Nanobody swaps against a DUF1033 family protein

A tyrosine juts from a helix of the target, a DUF1033 family protein from Bacillales, at a site where charged and greasy side chains lie beside beta strands. All structures and binding effects here come from prediction, and none from a laboratory measurement.

Target: MYEVIYMKADYEPWWMFEGWEEKVRHRQSFDNSEEATDYFERLLHEFRGKYENEAVKKEVFYAFWTEREKVFCEGCDEDLQVYHGIMLLLQKEGGY

Starting nanobody: EVQLVESGGGLVQAGGSLRLSCVASGIGANTDLMAWYRQPPGNERDWVATIFSEGSAYADSVKGRFTVSRDNAKNTLYLQMNSLEPEDTATYYCWDIFRDIWGQGTLVTVSS

Predicted complex (target, then binder):
């Protein structure tokens, strides 16, 4: 089973820090990789049209951002960059 | 700011049809990247459909029965629901993906 995931966090999606699942805004499962890849690529196209900055890791983790979109971290006493993460994951029993 | 208001829900017999609307209003409102979700009673919200700049995608459970569309002149997203089944009973929400805003929902009840 393949999943396309959109998450919004103050870190890039490839870190997958503990609790990253709580940052998920959109999750769709697909039985075949072709449907999942098509949905993933269409979603990437939309985010490329909206955000000027992009980074990718391992071909399946994408981060999009604009410098003005920050969130204040009181514990850090600083503004953190907000990242829009889009991921294509293969769901296996017990994890990814 | 931008607000989404769904409408068109109601009570319908199995096999019937309904058309839901989601009107986006406010400064900067548009329907660029939108989705429909539904929440059956006592359950979590489930994805129904996404409309992209070009084309749409649907959950397997609604393919062939539901069609999503937009009218850019009215900033309105539509969900045409045909061949309704009791399991389609839910509160239907539209979601503006980029703005991360949801409408209030509109209830659809499908009786057998």
């Amino acid at each position: 089973m393949y999943e396309v995931i959109y998450m919004k966090a103050d870190y890039e999606p490839w870190w997958m820090f503990e609790g990253w699942e709580e940052k998920v805004r959109h999750r769709q499962s697909f039985d075949n990789s072709e449907e999942a890849t098509d949905y993933f690529e269409r979603l990437l196209h939309e985010f490329r049209g909206k955000y000027e900055n992009e980074a990718v890791k391992k071909e399946v983790f994408y981060a999009f951002w604009t410098e003005r979109e920050k969130v204040f971290c009181e514990g850090c006493d600083e503004d953190l960059q907000v990242y829009h993460g889009i991921m294509l994951l293969l769901q296996k029993e017990g994890g990814y | 700011e931008v607000q989404l208001v769904e409408s068109g829900g109601g009570l319908v017999q199995a096999g019937g049809s309904l058309r839901l609307s989601c009107v986006a209003s406010g400064i900067g409102a548009n329907t660029d990247l939108m989705a429909w979700y539904r929440q059956p009673p006592g359950n979590e919200r489930d994805w129904v459909a996404t409309i992209f700049s070009e084309g749409s995608a649907y959950a397997d459970s609604v393919k062939g029965r539901f069609t999503v569309s937009r009218d850019n002149a009215k900033n309105t997203l539509y969900l045409q629901m045909n061949s309704l089944e009791p399991e389609d009973t839910a509160t239907y929400y539209c979601w503006d993906i980029f703005r991360d805003i949801w409408g209030q929902g509109t209830l659809v009840t499908v009786s057998s």

Numbering is sequential along each chain, not by an antibody scheme. At the start, the binder's CDR2 loop covers that tyrosine, target Tyr39, while CDR3 reaches from the end of the helix to the strands. Every swap is made in the binder, on the best design so far, called the parent sequence.

Trial 1 is D32H+F98D. Asp32 grazes target Glu46, and Phe98 rests against target Glu46, Phe47, Lys50 and Tyr51. The variant scores far below the parent sequence. His32 still only grazes Glu46, while Asp98 keeps just a salt bridge to Lys50, probably a poor substitute for the ring's packing.

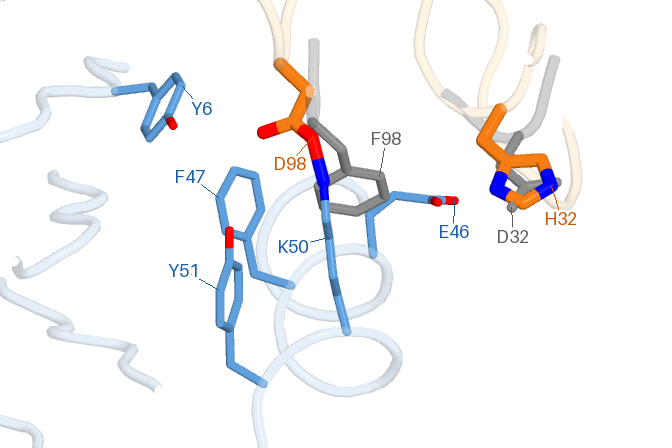
F98D and D32H near target Glu46, Phe47 and Lys50, with old side chains gray, new ones orange and target residues blue. In every panel, a dashed line is a polar contact in that particular model; some don't hold up in repeat predictions, and the text doesn't count them.

Trial 2 is G55D+A57E. Gly55 brushes target Arg42, and Ala57 lies on target Tyr39. Predicted binding is much weaker. No reliable pose emerges, so contacts cannot explain why the added acids fare poorly near an arginine.

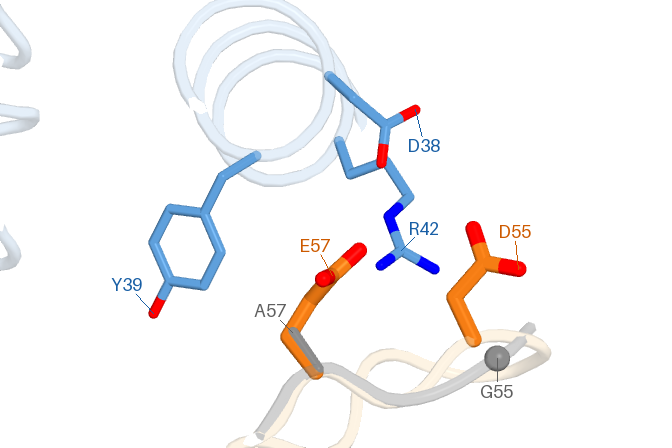
A57E and G55D overlaid on the parent's pose, with target Asp38, Tyr39 and Arg42.

Trial 3, A57S+F98D, changes the alanine on target Tyr39 and the ring beside target Phe47 and Lys50. Computed binding goes down sharply. Ser57 still meets Tyr39, and Asp98 pairs with Lys50 but leaves the neighboring aromatics. F98D, shared with trial 1, is the likely cause, though it is not tested alone.

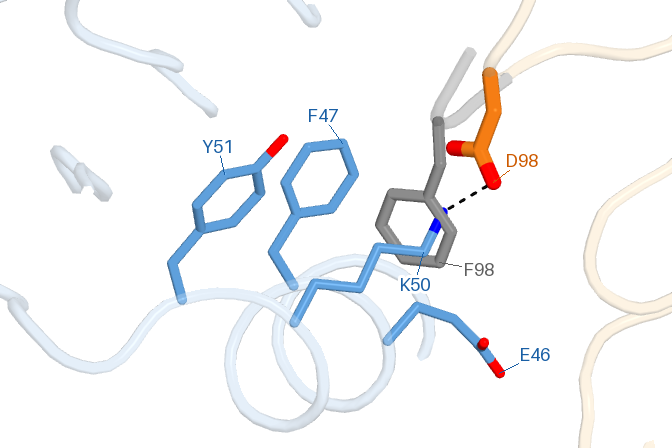
F98D beside target Glu46, Phe47, Lys50 and Tyr51.

Trial 4 is F52D+D100K. Phe52 nestles among target Tyr39, Arg42, Leu43 and Glu46, and Asp100 forms a salt bridge with target Arg25. The pair is computed to be strongly unfavorable. The complex has no dependable pose; lost ring packing and a lysine facing an arginine are both plausible reasons.

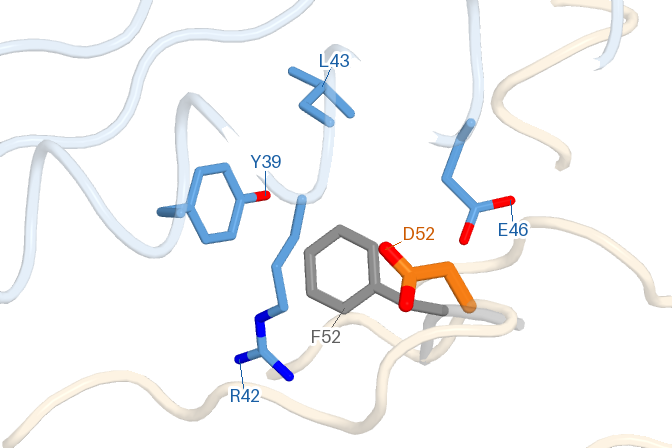
F52D overlaid on the parent's pose, among target Tyr39, Arg42, Leu43 and Glu46.

Trial 5 is F52Y+S56W+W95N+F98A. Both phenylalanines lie on the target helix, Ser56 has a backbone hydrogen bond with target Arg42, and Trp95 covers target Tyr6, Arg25 and His26. The variant scores far below the parent sequence. Its placement is uncertain, perhaps because so much aromatic surface changes at once.

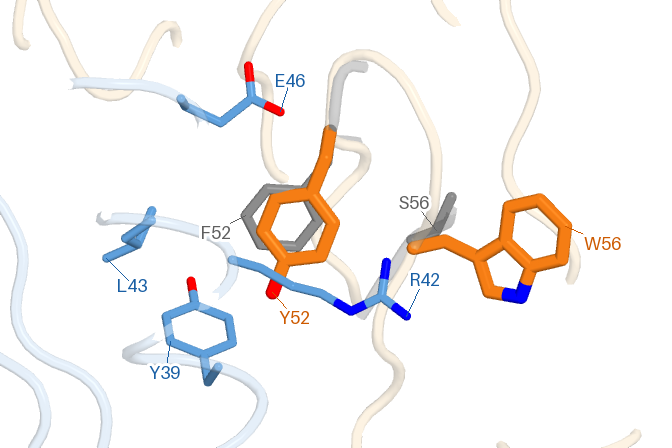
F52Y and S56W near target Tyr39, Arg42, Leu43 and Glu46.

Trial 6, I97V+D100W, alters the isoleucine touching target Tyr6 and the aspartate paired with target Arg25. Predicted binding is weaker. Val97 touches target Tyr6 and His26, and Trp100 leans on Arg25. Either the smaller valine or the trade of a salt bridge for a bulky ring could be responsible.

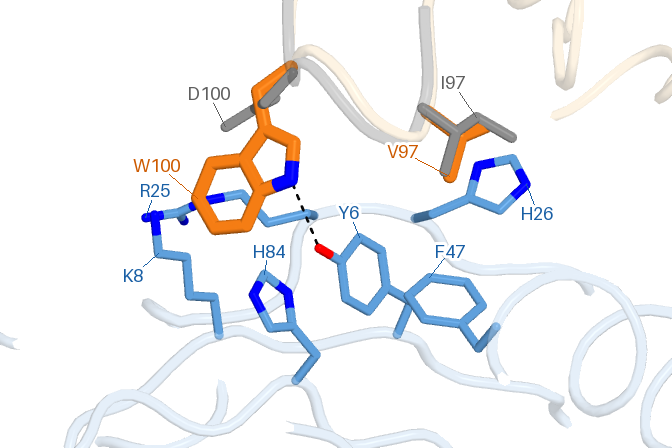
I97V and D100W near target Tyr6, Arg25 and His26.

Trial 7 is L33N+S56T. Leu33 sits against target Glu46, and Ser56 has its backbone bond with target Arg42. Computed binding is about level, so the parent sequence stays. Thr56 keeps that bond and Asn33 adds a hydrogen bond to Glu46, possibly offset by lost CDR3 packing against target Tyr6 and Arg25.

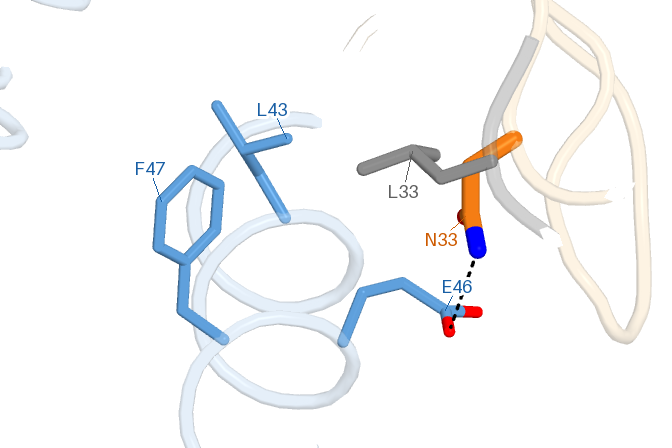
L33N beside target Leu43, Glu46 and Phe47.

Trial 8, D32N, removes a charge that just reaches target Glu46. Predicted binding is essentially unchanged, and the swap is dropped. Asn32 makes no lasting contact, suggesting a peripheral position in this design.

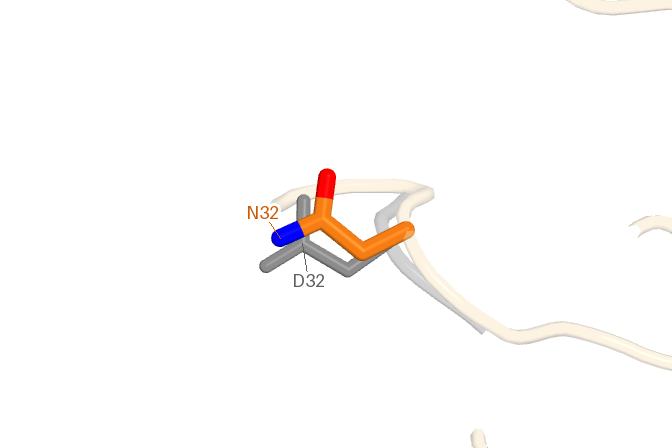
D32N, with no target residue near enough to draw.

Trial 9, A57V, enlarges the side chain lying on target Tyr39. It scores above the parent sequence and is carried forward. Val57 stays on Tyr39, and the backbone bond with target Arg42 shifts from binder Ser56 to Glu54. The branched side chain probably covers the ring more fully than a methyl group.

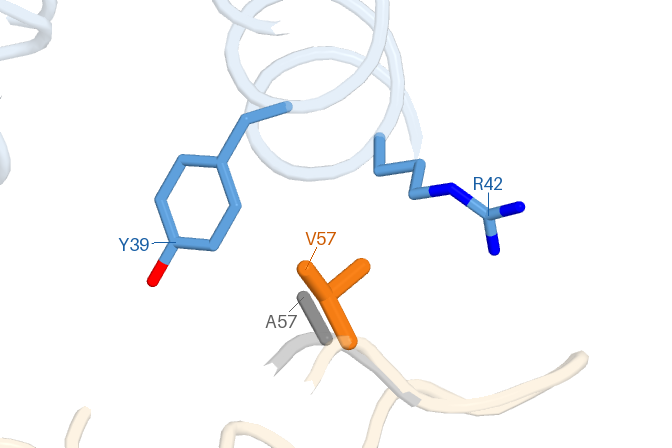
A57V beside target Tyr39 and Arg42.

Trial 10 is T50V+F52H+V57I+W95Y. Thr50 hydrogen bonds to target Tyr39, which Phe52 and Val57 also touch, and Trp95 rests on target Arg25 and His26. Computed binding goes down steeply. No trustworthy pose results. Losing the threonine hydroxyl while reshaping the pocket around Tyr39 may be the cause.

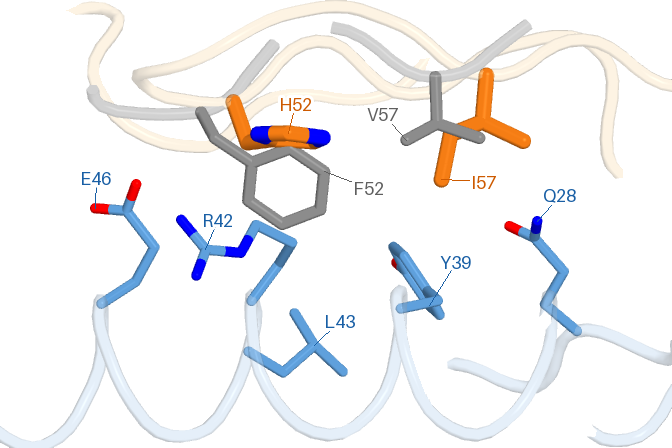
F52H and V57I near target Tyr39, Arg42, Leu43 and Glu46.

Trial 11 is G28T+T31L+S56T+D100Y. Gly28 and Thr31 have no steady partners, Ser56 now skims target Arg42, and Asp100 pairs with target Arg25. The set is computed to be favorable and joins the parent sequence. Tyr100 lies against Arg25, while the other new residues make little or no contact. Binder Leu33 gains target Leu43 and Phe47, though some contacts elsewhere lapse. A ring against arginine may help, but no swap is isolated, and the tryptophan variant in trial 6 scores below its parent.

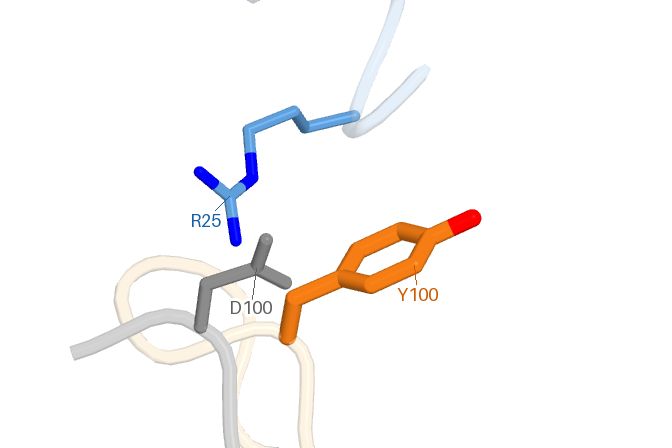
D100Y beside target Arg25.

Trial 12 is S53R+F98L. Ser53 hydrogen bonds to target Glu46, and Phe98 now contacts target Phe47, Lys50, Tyr51 and His84. Predicted binding is weaker. Arg53 adds a salt bridge to Glu46 and hydrogen bonds to target His45, while Leu98 gains target Tyr6 but loses Tyr51 and His84. The new polar contacts may not repay the missing ring.

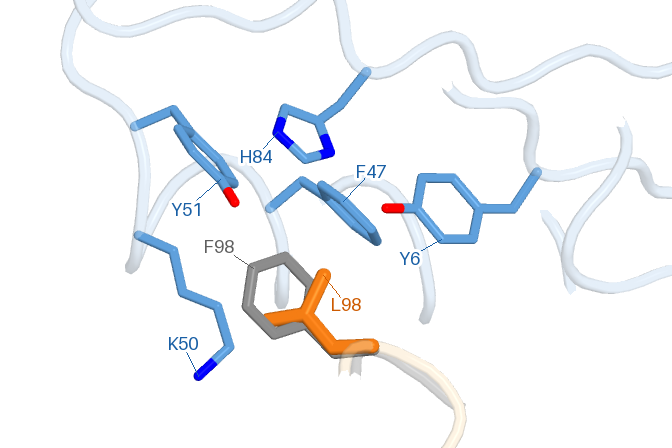
F98L among target Tyr6, Phe47, Lys50, Tyr51 and His84.

Trial 13, R99L, replaces an arginine that skims target Arg25. The variant scores level with the parent sequence and is set aside. Leu99 is similarly marginal, so any repulsion between the arginines is probably small.

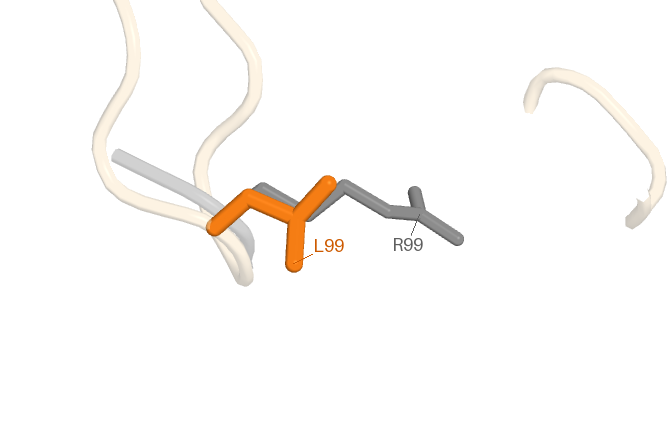
R99L, with no target residue in drawing range.

Trial 14, W95V, shrinks a tryptophan that by now only brushes target Arg25 and His26. Computed binding holds about steady, and Trp95 stays. Val95 has no persistent contact, suggesting that the large ring contributes little in this parent.

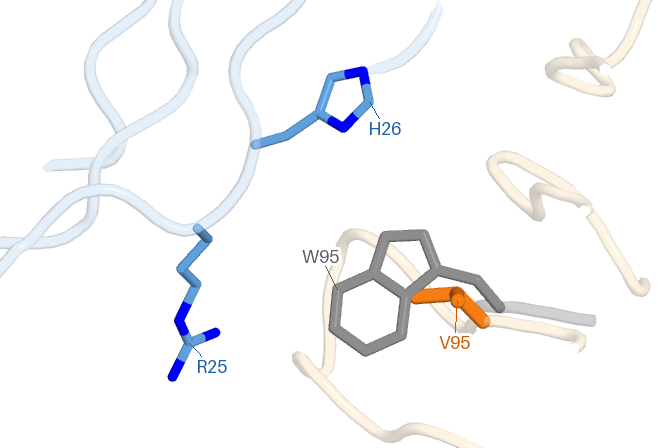
W95V near target Arg25 and His26.

Trial 15 is L33V+I97L. Leu33 touches target Leu43, Glu46 and Phe47, and Ile97 touches target His26. Predicted binding is stronger, and both swaps are kept. Val33 retains only Glu46, Leu97 spans target Tyr6, His26 and Phe47, and binder Asp32 gains a salt bridge to target Lys50. The shorter valine may make room for leucine to link the target's strands and helix.

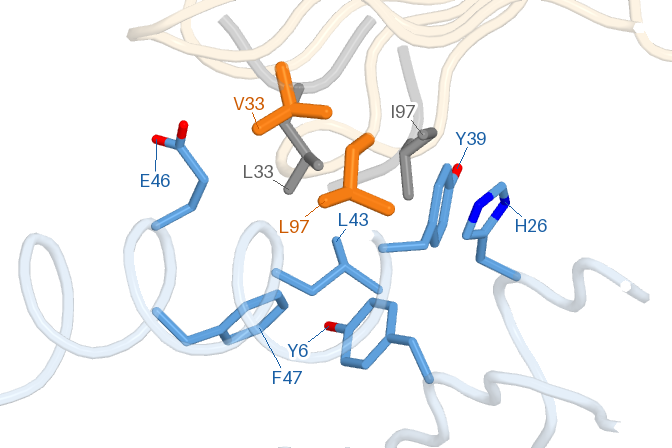
I97L and L33V among target Tyr6, His26, Leu43, Glu46 and Phe47.

Trial 16, T56S, restores serine where threonine grazes target Arg42. It scores about the same, so Thr56 remains. Serine makes the same faint contact, and the methyl group appears unimportant.

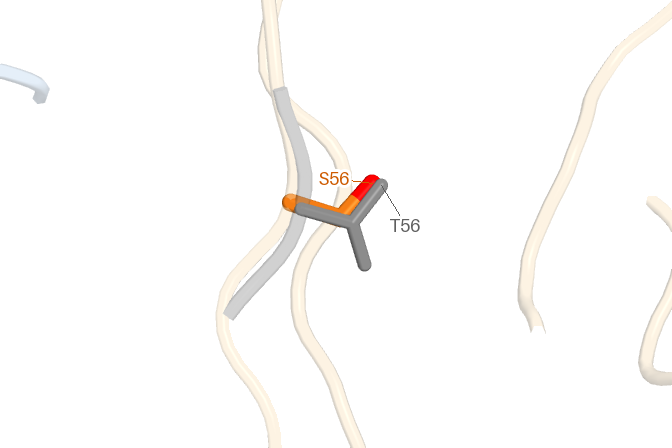
T56S, with no target residue close enough to show.

Trial 17, W95N, replaces a ring that now rests on target His26. Computed binding goes down. Asn95 has no stable contact, but neither does the tolerated valine of trial 14. The ring may matter more in this parent, or a polar amide may suit the spot less than a hydrophobic group.

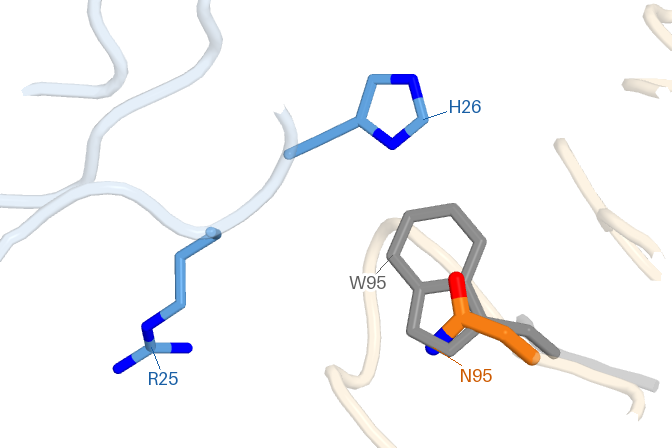
W95N near target Arg25 and His26.

Trial 18 is V33L+V57Q+L97I+Y100D. Val33 touches target Glu46, Val57 target Tyr39 and Arg42, Leu97 the aromatics around target Tyr6, and Tyr100 target Arg25. The variant scores far below the parent sequence. Leu33 regains target Leu43 and Asp100 its salt bridge, but Gln57 keeps only Tyr39, Ile97 hardly reaches Tyr6, and binder Asp32 loses target Lys50. Thinner hydrophobic packing is a likely reason.

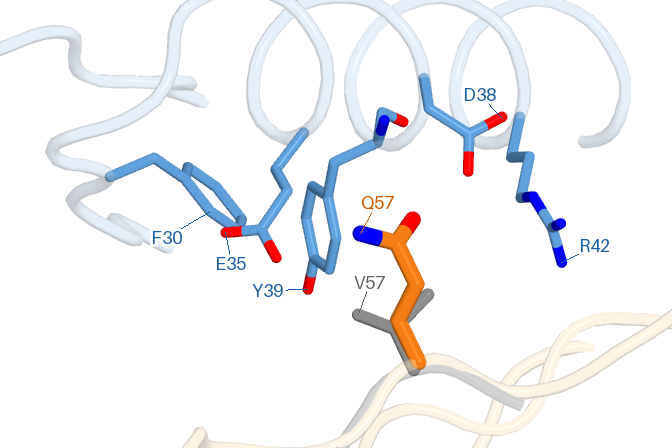
V57Q near target Glu35, Asp38, Tyr39 and Arg42.

The best design is that of trial 15. It carries G28T+T31L+L33V+S56T+A57V+I97L+D100Y, its modelled interface is confident, and its predicted binding is much stronger than the starting nanobody's.

Final nanobody: EVQLVESGGGLVQAGGSLRLSCVASGITANLDVMAWYRQPPGNERDWVATIFSEGTVYADSVKGRFTVSRDNAKNTLYLQMNSLEPEDTATYYCWDLFRYIWGQGTLVTVSS

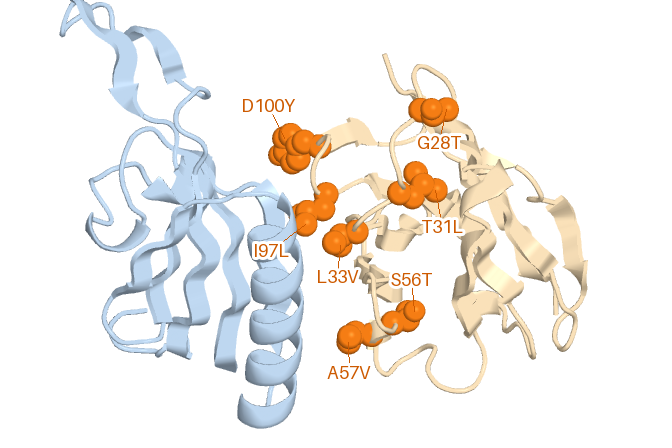
The final complex, with the target pale blue, the binder pale orange and side chains that differ from the start as orange spheres.

The predictions favor hydrophobic cover for the target helix: binder Phe52 between target Tyr39 and Glu46, binder Phe98 against target Phe47 and Lys50, and a compact valine at binder position 57, the only gain traced to a single swap. Small hydroxyl side chains, binder Thr50 and Ser53, supply hydrogen bonds to target Tyr39 and Glu46 respectively. Toward the strands, the favored combinations pair binder Leu97 with Val33 and set binder Tyr100 against target Arg25.

The predictions argue against asparagine at binder position 95 and, from combined swaps only, against replacing either phenylalanine or making position 57 polar. Binder position 99 accepts arginine or leucine, and 56 serine or threonine. Although this site is rich in charge, variants that gain a salt bridge while giving up packing are computed to be unfavorable.